# An antibody Fv against a DUF4097 protein, mutation by mutation

The starting design was an antibody Fv that sat across several strands and loops of a DUF4097 domain-containing protein from Oceanobacillus iheyensis. All structures and outcomes described here were predicted, and none was measured.

Target: MTFDDVVGNITGKTKAGQITFANDHIDQSIQLETGHGKIVLETEQNPANAEFDVQTGSGKIDILGQYTGNTVIGNGENLIKLKTGAGSITIY

Starting design: VH: EVKLVESGGGLVKLGGSLKLSCAASGFTFEDYRMSWVRQTPEKRLELVAAIIHDDGYTYYPDTVKGLFTISRDNAKNTLYLQMSRLKSEDTALYYCTRYSGSEQNVPGLLYWGQGTSVTVSS VL: DIVLTQSTSSLSASLGDRVTITCRASQDIYNYLSWYQQRPDGTVKLLIYYASKLHSGVPSRFSGSGSGTDYSLTITNLEQEDIATYFCQQQYNPRKITFGGGTKLEIK

In silico complex, binder last:
Amino acid sequence: MTFDDVVGNITGKTKAGQITFANDHIDQSIQLETGHGKIVLETEQNPANAEFDVQTGSGKIDILGQYTGNTVIGNGENLIKLKTGAGSITIY
Amino acid sequence: EVKLVESGGGLVKLGGSLKLSCAASGFTFEDYRMSWVRQTPEKRLELVAAIIHDDGYTYYPDTVKGLFTISRDNAKNTLYLQMSRLKSEDTALYYCTRYSGSEQNVPGLLYWGQGTSVTVSS
Amino acid sequence: DIVLTQSTSSLSASLGDRVTITCRASQDIYNYLSWYQQRPDGTVKLLIYYASKLHSGVPSRFSGSGSGTDYSLTITNLEQEDIATYFCQQQYNPRKITFGGGTKLEIK
Repeated sequence: MTFDDVVGNITGKTKAGQITFANDHIDQSIQLETGHGKIVLETEQNPANAEFDVQTGSGKIDILGQYTGNTVIGNGENLIKLKTGAGSITIY
Repeated sequence: EVKLVESGGGLVKLGGSLKLSCAASGFTFEDYRMSWVRQTPEKRLELVAAIIHDDGYTYYPDTVKGLFTISRDNAKNTLYLQMSRLKSEDTALYYCTRYSGSEQNVPGLLYWGQGTSVTVSS
Repeated sequence: DIVLTQSTSSLSASLGDRVTITCRASQDIYNYLSWYQQRPDGTVKLLIYYASKLHSGVPSRFSGSGSGTDYSLTITNLEQEDIATYFCQQQYNPRKITFGGGTKLEIK
């Protein structure tokens, strides 16, 4: 499942497989879930205002090389919720 | 304790190649995003390469893209920088750096080695 | 690329002084600014992250401030060990981080 240069609020869910999101910025609501697989977000700019709610059953969390768990940036206006049962979550 | 030790620097001719190494210890090496930062003779600091835990994900500034290659050997706890077609502006002190990772949850380049010196001569 | 300008390249002060080092960004970086200390022996340490948050183990005489394009590092009660070069760094562009030119602090 791939999202590329999509604007507006994003929701995606799959049982298995990698979810990939790529955009210039991530100042928007994002909710992505897979049962088994990686979640990868690629961005050119860090969010100005975001709340990261990230969860993996068995995998690594790397948010922008800076955070490895839930965090709030700025006023937390945009919820970025990422969940996988098994696999890594990477935002770079 | 986190320890990063760079090696492989030296004198090299214009157009030459050199491979730098960074031996890492005191942490689970494979879990961390790593990078190379250089300091020029003018004392300016520049990112030259980064690699995340997933071996498909590396990035470079345009100045060295296609010329430098970052890689890691997780079994040896070693980070590498392969440099090619070296120019005089590549003369610098090259630092190995580790991002903060899970234990600190702090943005930035948290751990730095002591650097290895590269001099490119005509 | 985001350019960081430290307008003062060298600064001289006395023990016990207060000094302020500035960093101006070419665009808004939303507090994604860190300060590093490079000692004369070449060792580099993180001091401040996210513009104003003090890294663990850094003396409280160091503080960061600013927002938007204008940021500052303030050192109070200068001590001999504060002889160093100080660099700002932005990570608003997470794959294109850049550094300021540095400010060398000397103690009279």

Residues are numbered sequentially along each chain. The first two heavy CDR loops lay against the strands carrying target K60, D62, T90 and Y92, while CDR-H3 followed the target loop from G65 to T68. The light chain covered target E42 to A48, with light R95 forming salt bridges to target E42 and E44. This design was the first template, the running best on which variants were built.

## 1. Heavy 54 and 99, light 30

Mutating D to N at heavy position 54, Y to H at heavy position 99 and Y to R at light position 30 was computed to be about neutral, so the template stayed. Heavy N54 traded a salt bridge with target K38 for packing and a hydrogen bond at target K60, and heavy H99 only grazed target G65. Light R30 still lay against target A48 and added a salt bridge to target D27. Gains and losses may have cancelled.

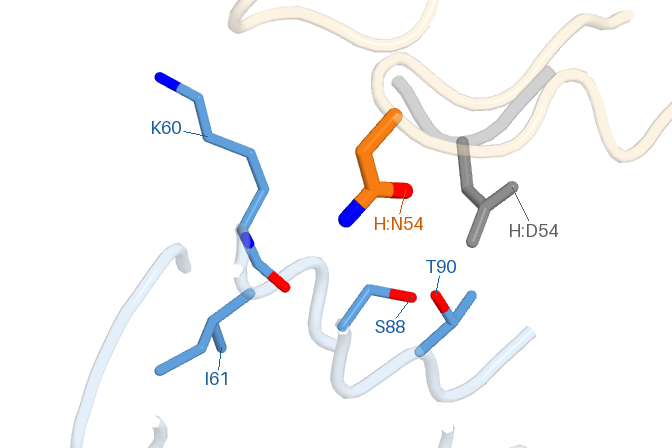
Heavy D to N at position 54, with the old binder overlaid on the new pose, the old side chain gray, the new one orange, and target K60, I61, S88 and T90 blue. Each close-up shows one of several predicted models, with close polar atoms joined by dashes; only those that persist from model to model count as bonds in the text.

## 2. Heavy 99, light 30

With Y to K at heavy position 99 and Y to D at light position 30, the variant was much less likely to bind, by the model. The tyrosines had rested on target G65 and A48, small residues that offer a charge little compensation. This explanation is tentative, since no reliable bound structure emerged.

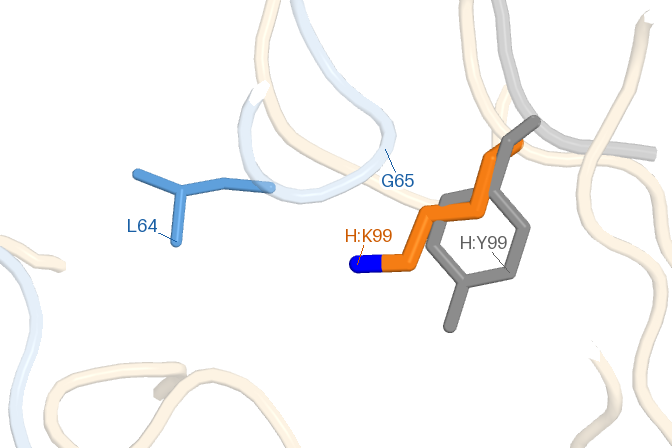
Heavy Y to K at position 99, beside target L64 and G65.

## 3. Heavy 99, light 92

Y to T at heavy position 99 with Y to E at light position 92 was computed to be unfavorable. Heavy T99 scarcely reached target G65. Light E92 preserved the hydrogen bonds to target Q45 and N46 but no longer packed against N46. New contacts elsewhere apparently did not repay the lost ring packing.

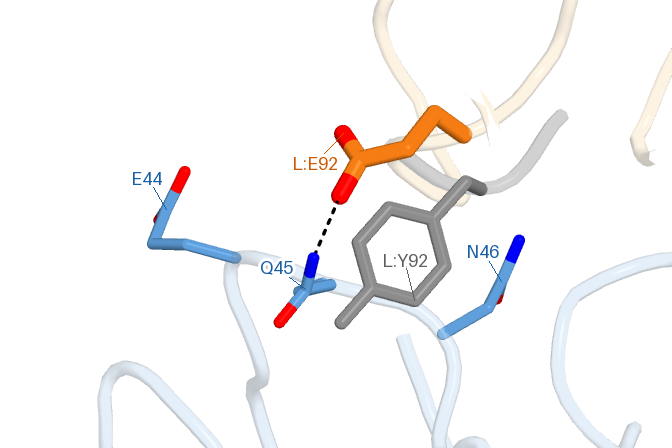
Light Y to E at position 92, near target E44, Q45 and N46.

## 4. Heavy 59 and 99, light 95

This variant combined Y to F at heavy position 59, Y to K at heavy position 99 and R to E at light position 95, and was computed to be strongly unfavorable. The model could not place it with confidence. Glutamate at light 95 would probably repel target E42 and E44, the arginine's former partners, although the heavy mutations may also have contributed.

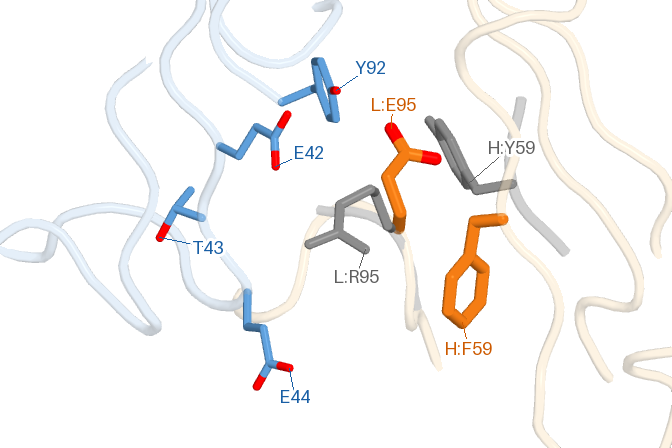
Light R to E at position 95 and heavy Y to F at position 59, with target E42, T43, E44 and Y92.

## 5. Heavy 52 and 108

By the model, I to T at heavy position 52 and G to L at heavy position 108 made binding far less likely. Heavy I52 had leaned on target T90, and heavy G108 had skimmed target Q66. Lost nonpolar surface or a crowded loop could be responsible, but the new pose was too uncertain to tell.

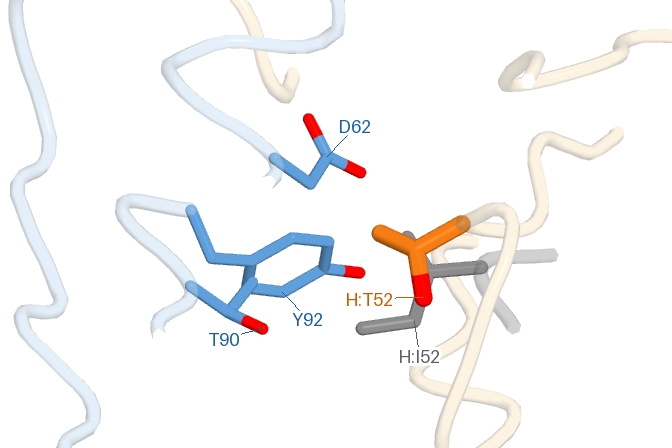
Heavy I to T at position 52, near target D62, T90 and Y92.

## 6. Heavy 99, light 92

The computed effect of Y to F at heavy position 99 and Y to V at light position 92 was very unfavorable. No dependable complex was predicted. Heavy F99 lacked only a hydroxyl, whereas light V92 lacked the whole ring that had covered target Q45 and N46. Valine was thus the more obvious suspect, though it was not tested alone.

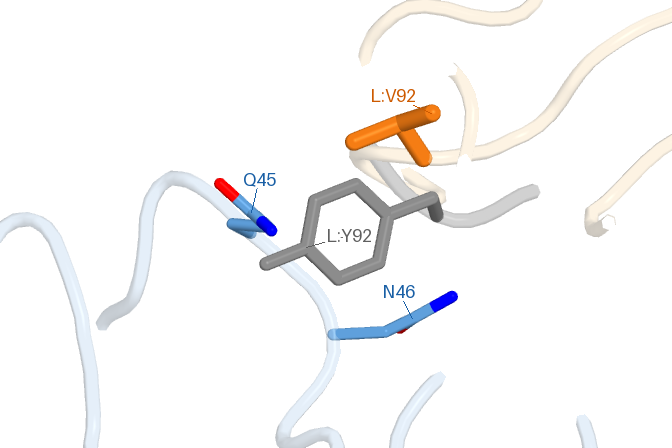
Light Y to V at position 92, beside target Q45 and N46.

## 7. Light 91, 93 and 94

In the light chain, Q to N at position 91, N to S at position 93 and P to I at position 94 left the Fv less likely to bind, by the model. Light N91 kept its backbone hydrogen bond to target N46, light S93 bonded to target Q45 instead of E44, and light I94 spread onto target T43, E44 and Y92. However, heavy D54 lost its salt bridge with target K38, and heavy Y99 came off target G65. Broader local contact may have cost fit elsewhere.

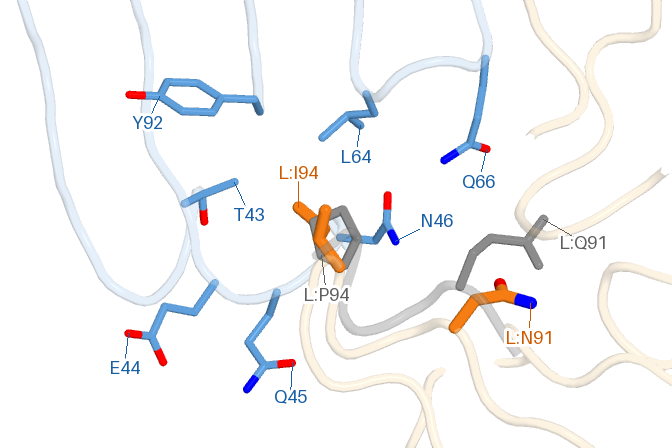
Light P to I at position 94 and Q to N at position 91, among target T43 to N46, L64, Q66 and Y92.

## 8. Heavy 52 and 101

I to N at heavy position 52, paired with G to S at heavy position 101, was computed to be highly unfavorable. Heavy G101 had only brushed target T68, while heavy I52 had packed against target T90. The variant had no trustworthy pose, but together with variant 5 it suggested that heavy 52 prefers a nonpolar side chain. Both variants also removed a CDR-H3 glycine, an equally possible cause.

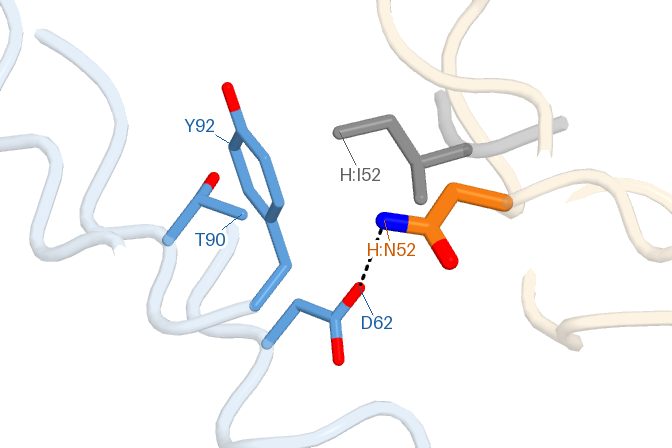
Heavy I to N at position 52, with target D62, T90 and Y92.

## 9. Heavy 102, light 92

With S to G at heavy position 102 and Y to F at light position 92, the variant was more likely to bind, by the model, and became the template. Heavy G102 exchanged the serine's contacts with target T68 for a backbone-to-backbone hydrogen bond with target Q66, perhaps through glycine's greater freedom. Light F92 gave up the hydrogen bond to target Q45 but kept its packing on Q45 and N46 and its backbone bond to N46. The ring seemed to matter more than the hydroxyl.

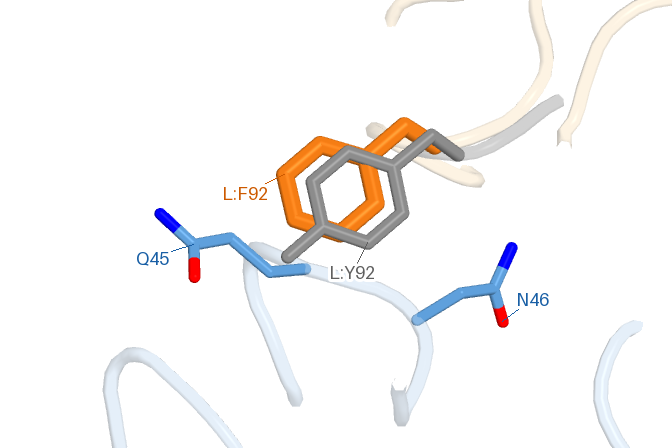
Light Y to F at position 92, beside target Q45 and N46.

## 10. Heavy 28 and 33, light 95

T to N at heavy position 28, R to W at heavy position 33 and R to K at light position 95 were together computed to be favorable, and all entered the template. Heavy 28 had no steady target contact before or after. Heavy W33 replaced the salt bridge to target D62 with a hydrogen bond, lost the bond to target I91, and extended its packing from target L64 and G65 to Y92. An indole, with its broad face and hydrogen-bond donor, plausibly suited this mixed surface.

Light K95 let go of target E42 but held the salt bridge to E44. Heavy I52, Y99 and P107 lost some packing, and the net gain could not be assigned to any single mutation.

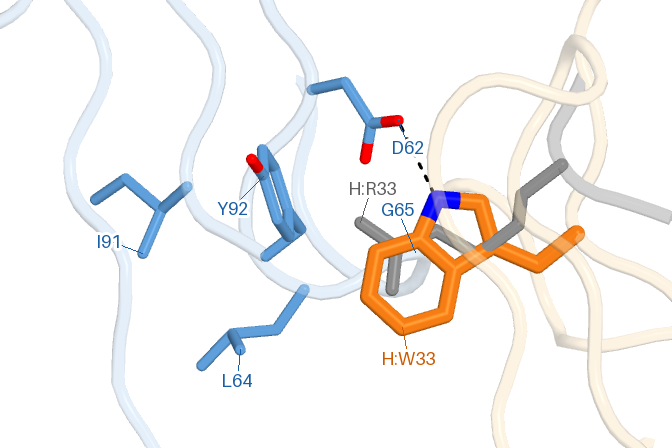
Heavy R to W at position 33, among target D62, L64, G65, I91 and Y92.

## 11. Heavy 100, light 94

Binding became much less likely, by the model, after S to T at heavy position 100 and P to V at light position 94. Both residues gained contacts, heavy T100 with target Q66 and light V94 with target E44 and Y92. Yet heavy G101 lost its backbone hydrogen bond to target G65, as did heavy G102 and G108 to target Q66. The branched side chains may have shifted how the loops sat.

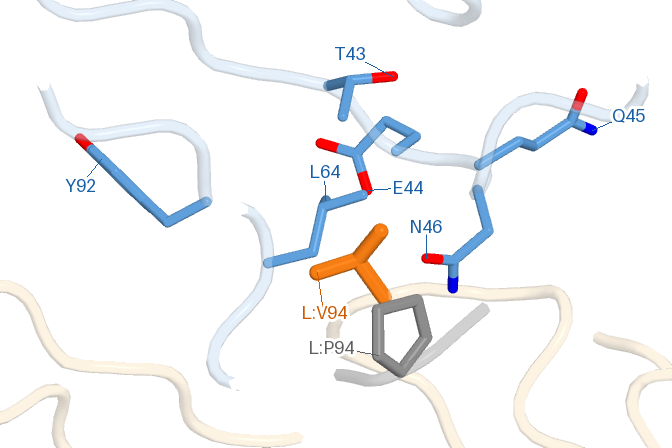
Light P to V at position 94, among target T43 to N46, L64 and Y92.

## 12. Heavy 29, light 93

F to I at heavy position 29 with N to L at light position 93 was computed to be favorable, and this variant became the template. Light L93 swapped a hydrogen bond to the backbone of target E44 for packing against target Q45, while light K96 gained a salt bridge to E44. That rearrangement may explain the gain. Heavy 29 made no lasting target contact in either form, though an indirect effect remained possible.

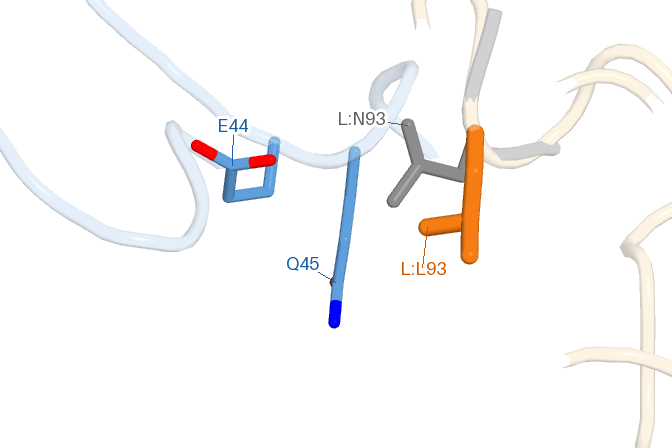
Light N to L at position 93, beside target E44 and Q45.

## 13. Light 32 and 93

The light mutations Y to S at position 32 and L to P at position 93 were computed to be strongly unfavorable. Light Y32 had packed against target N46 and hydrogen-bonded to the backbone of target P47, whereas serine hardly reached N46. Light P93 touched target E44 and Q45, but light F92 lost its backbone bond to N46 and light P94 slipped off Q45 and N46. The added proline may have distorted CDR-L3.

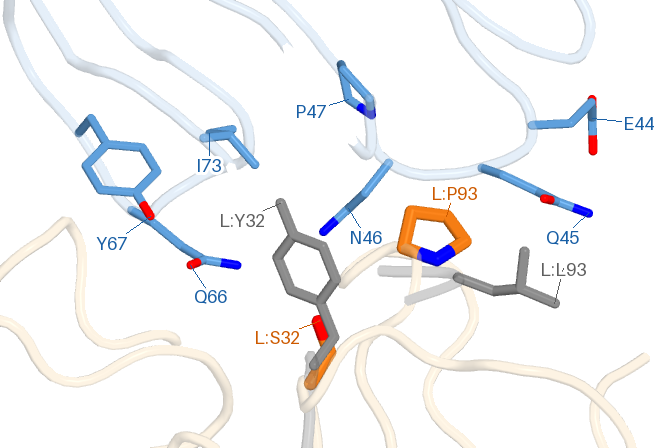
Light Y to S at position 32 and L to P at position 93, with target E44 to P47, Q66, Y67 and I73.

## 14. Heavy 101, light 32 and 92

A variant carrying G to T at heavy position 101, Y to T at light position 32 and F to M at light position 92 was far less likely to bind, by the model. Heavy T101 added contact with target G65. However, light T32 made only glancing contact with target N46, and light M92 stopped packing against it while retaining the backbone bond. Stripping the aromatic cover from N46 was a plausible cause.

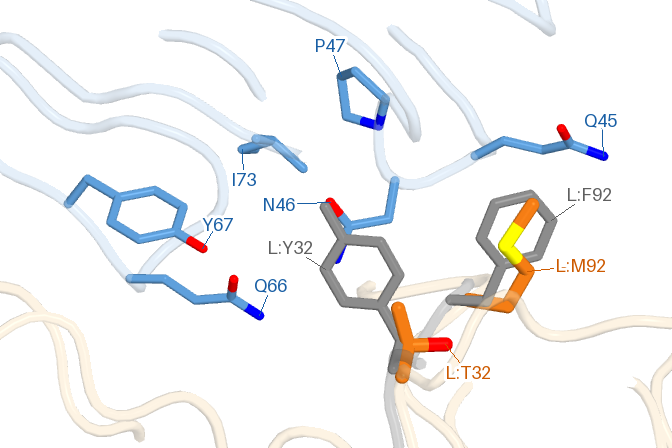
Light F to M at position 92 and Y to T at position 32, with target Q45 to P47, Q66, Y67 and I73.

## 15. Light 32 and 93

Changing Y to N at light position 32 and L to M at light position 93 was computed to be unfavorable. Light N32 hydrogen-bonded to target N46 but lacked the tyrosine's packing and its bond to target P47. Light M93 merely brushed target E44, and neither it nor light P94 packed against target Q45. The new hydrogen bond may have softened the loss relative to variants 13 and 14, although the accompanying mutations differed.

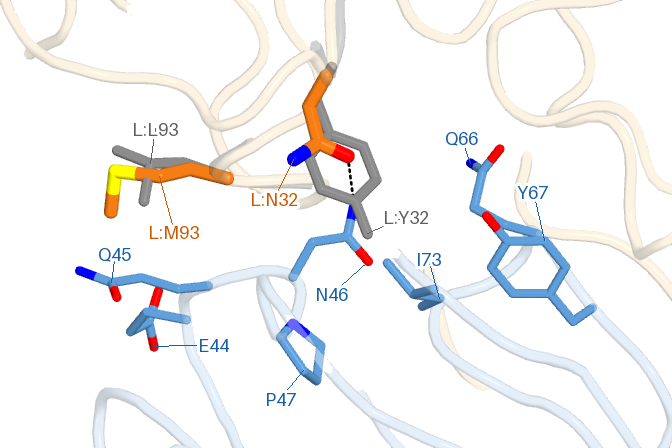
Light Y to N at position 32 and L to M at position 93, with target E44 to P47, Q66, Y67 and I73.

## 16. Light 94 and 95

By the model, P to A at light position 94 and K to R at light position 95 made binding much less likely. Light A94 gained a backbone hydrogen bond with target E44 but lost the proline's packing against target Q45, N46 and L64. Light R95 formed its salt bridge with target E42 instead of E44. Since arginine had served in earlier templates, losing the proline was perhaps the larger cost.

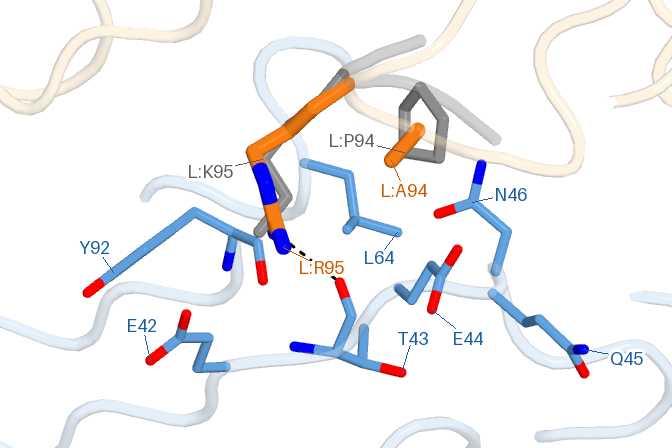
Light K to R at position 95 and P to A at position 94, among target E42 to N46, L64 and Y92.

## The resulting design

Variant 12 was the best overall and, by the model, far more likely to bind than the starting design. It carried the mutations of variants 9, 10 and 12, giving heavy N28, I29, W33 and G102, and light F92, L93 and K95.

Final design: VH: EVKLVESGGGLVKLGGSLKLSCAASGFNIEDYWMSWVRQTPEKRLELVAAIIHDDGYTYYPDTVKGLFTISRDNAKNTLYLQMSRLKSEDTALYYCTRYSGGEQNVPGLLYWGQGTSVTVSS VL: DIVLTQSTSSLSASLGDRVTITCRASQDIYNYLSWYQQRPDGTVKLLIYYASKLHSGVPSRFSGSGSGTDYSLTITNLEQEDIATYFCQQQFLPKKITFGGGTKLEIK

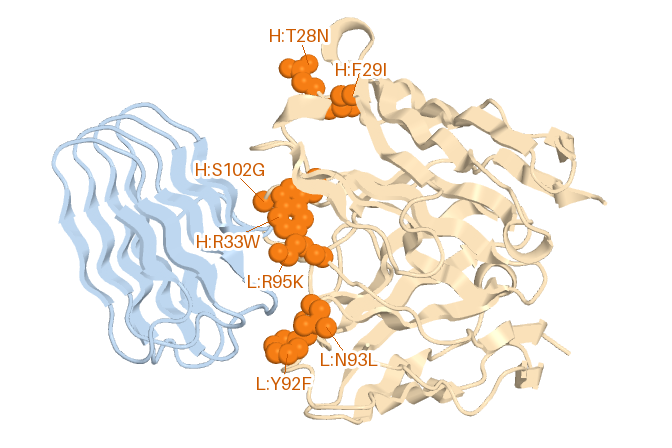
The whole final complex, with the target pale blue, the binder pale orange and the side chains that differ from the start as orange spheres.

## What this target wants from a binder

Mutations always came in groups, so preferences at single positions remain inferences. In the light chain, the predictions favored aromatic rings at positions 32 and 92 around target N46, leucine at 93 against target Q45, and proline at 94. They also favored positive charge near target E44, supplied by light K95 and K96.

In the heavy chain, they favored tryptophan at 33 across target D62, L64, G65 and Y92, with nonpolar isoleucine at 52. Heavy D31 paired with target K60, and a glycine-rich CDR-H3 offered backbone hydrogen bonds to target G65 and Q66.

The predictions argued against removing the light-chain rings at 32 and 92, replacing light P94, or putting an acid at light 95, lysine at heavy 99 or a polar residue at heavy 52. Variants that replaced CDR-H3 glycines also fared poorly. Extra contacts at a mutated residue were a poor guide when established contacts elsewhere were lost.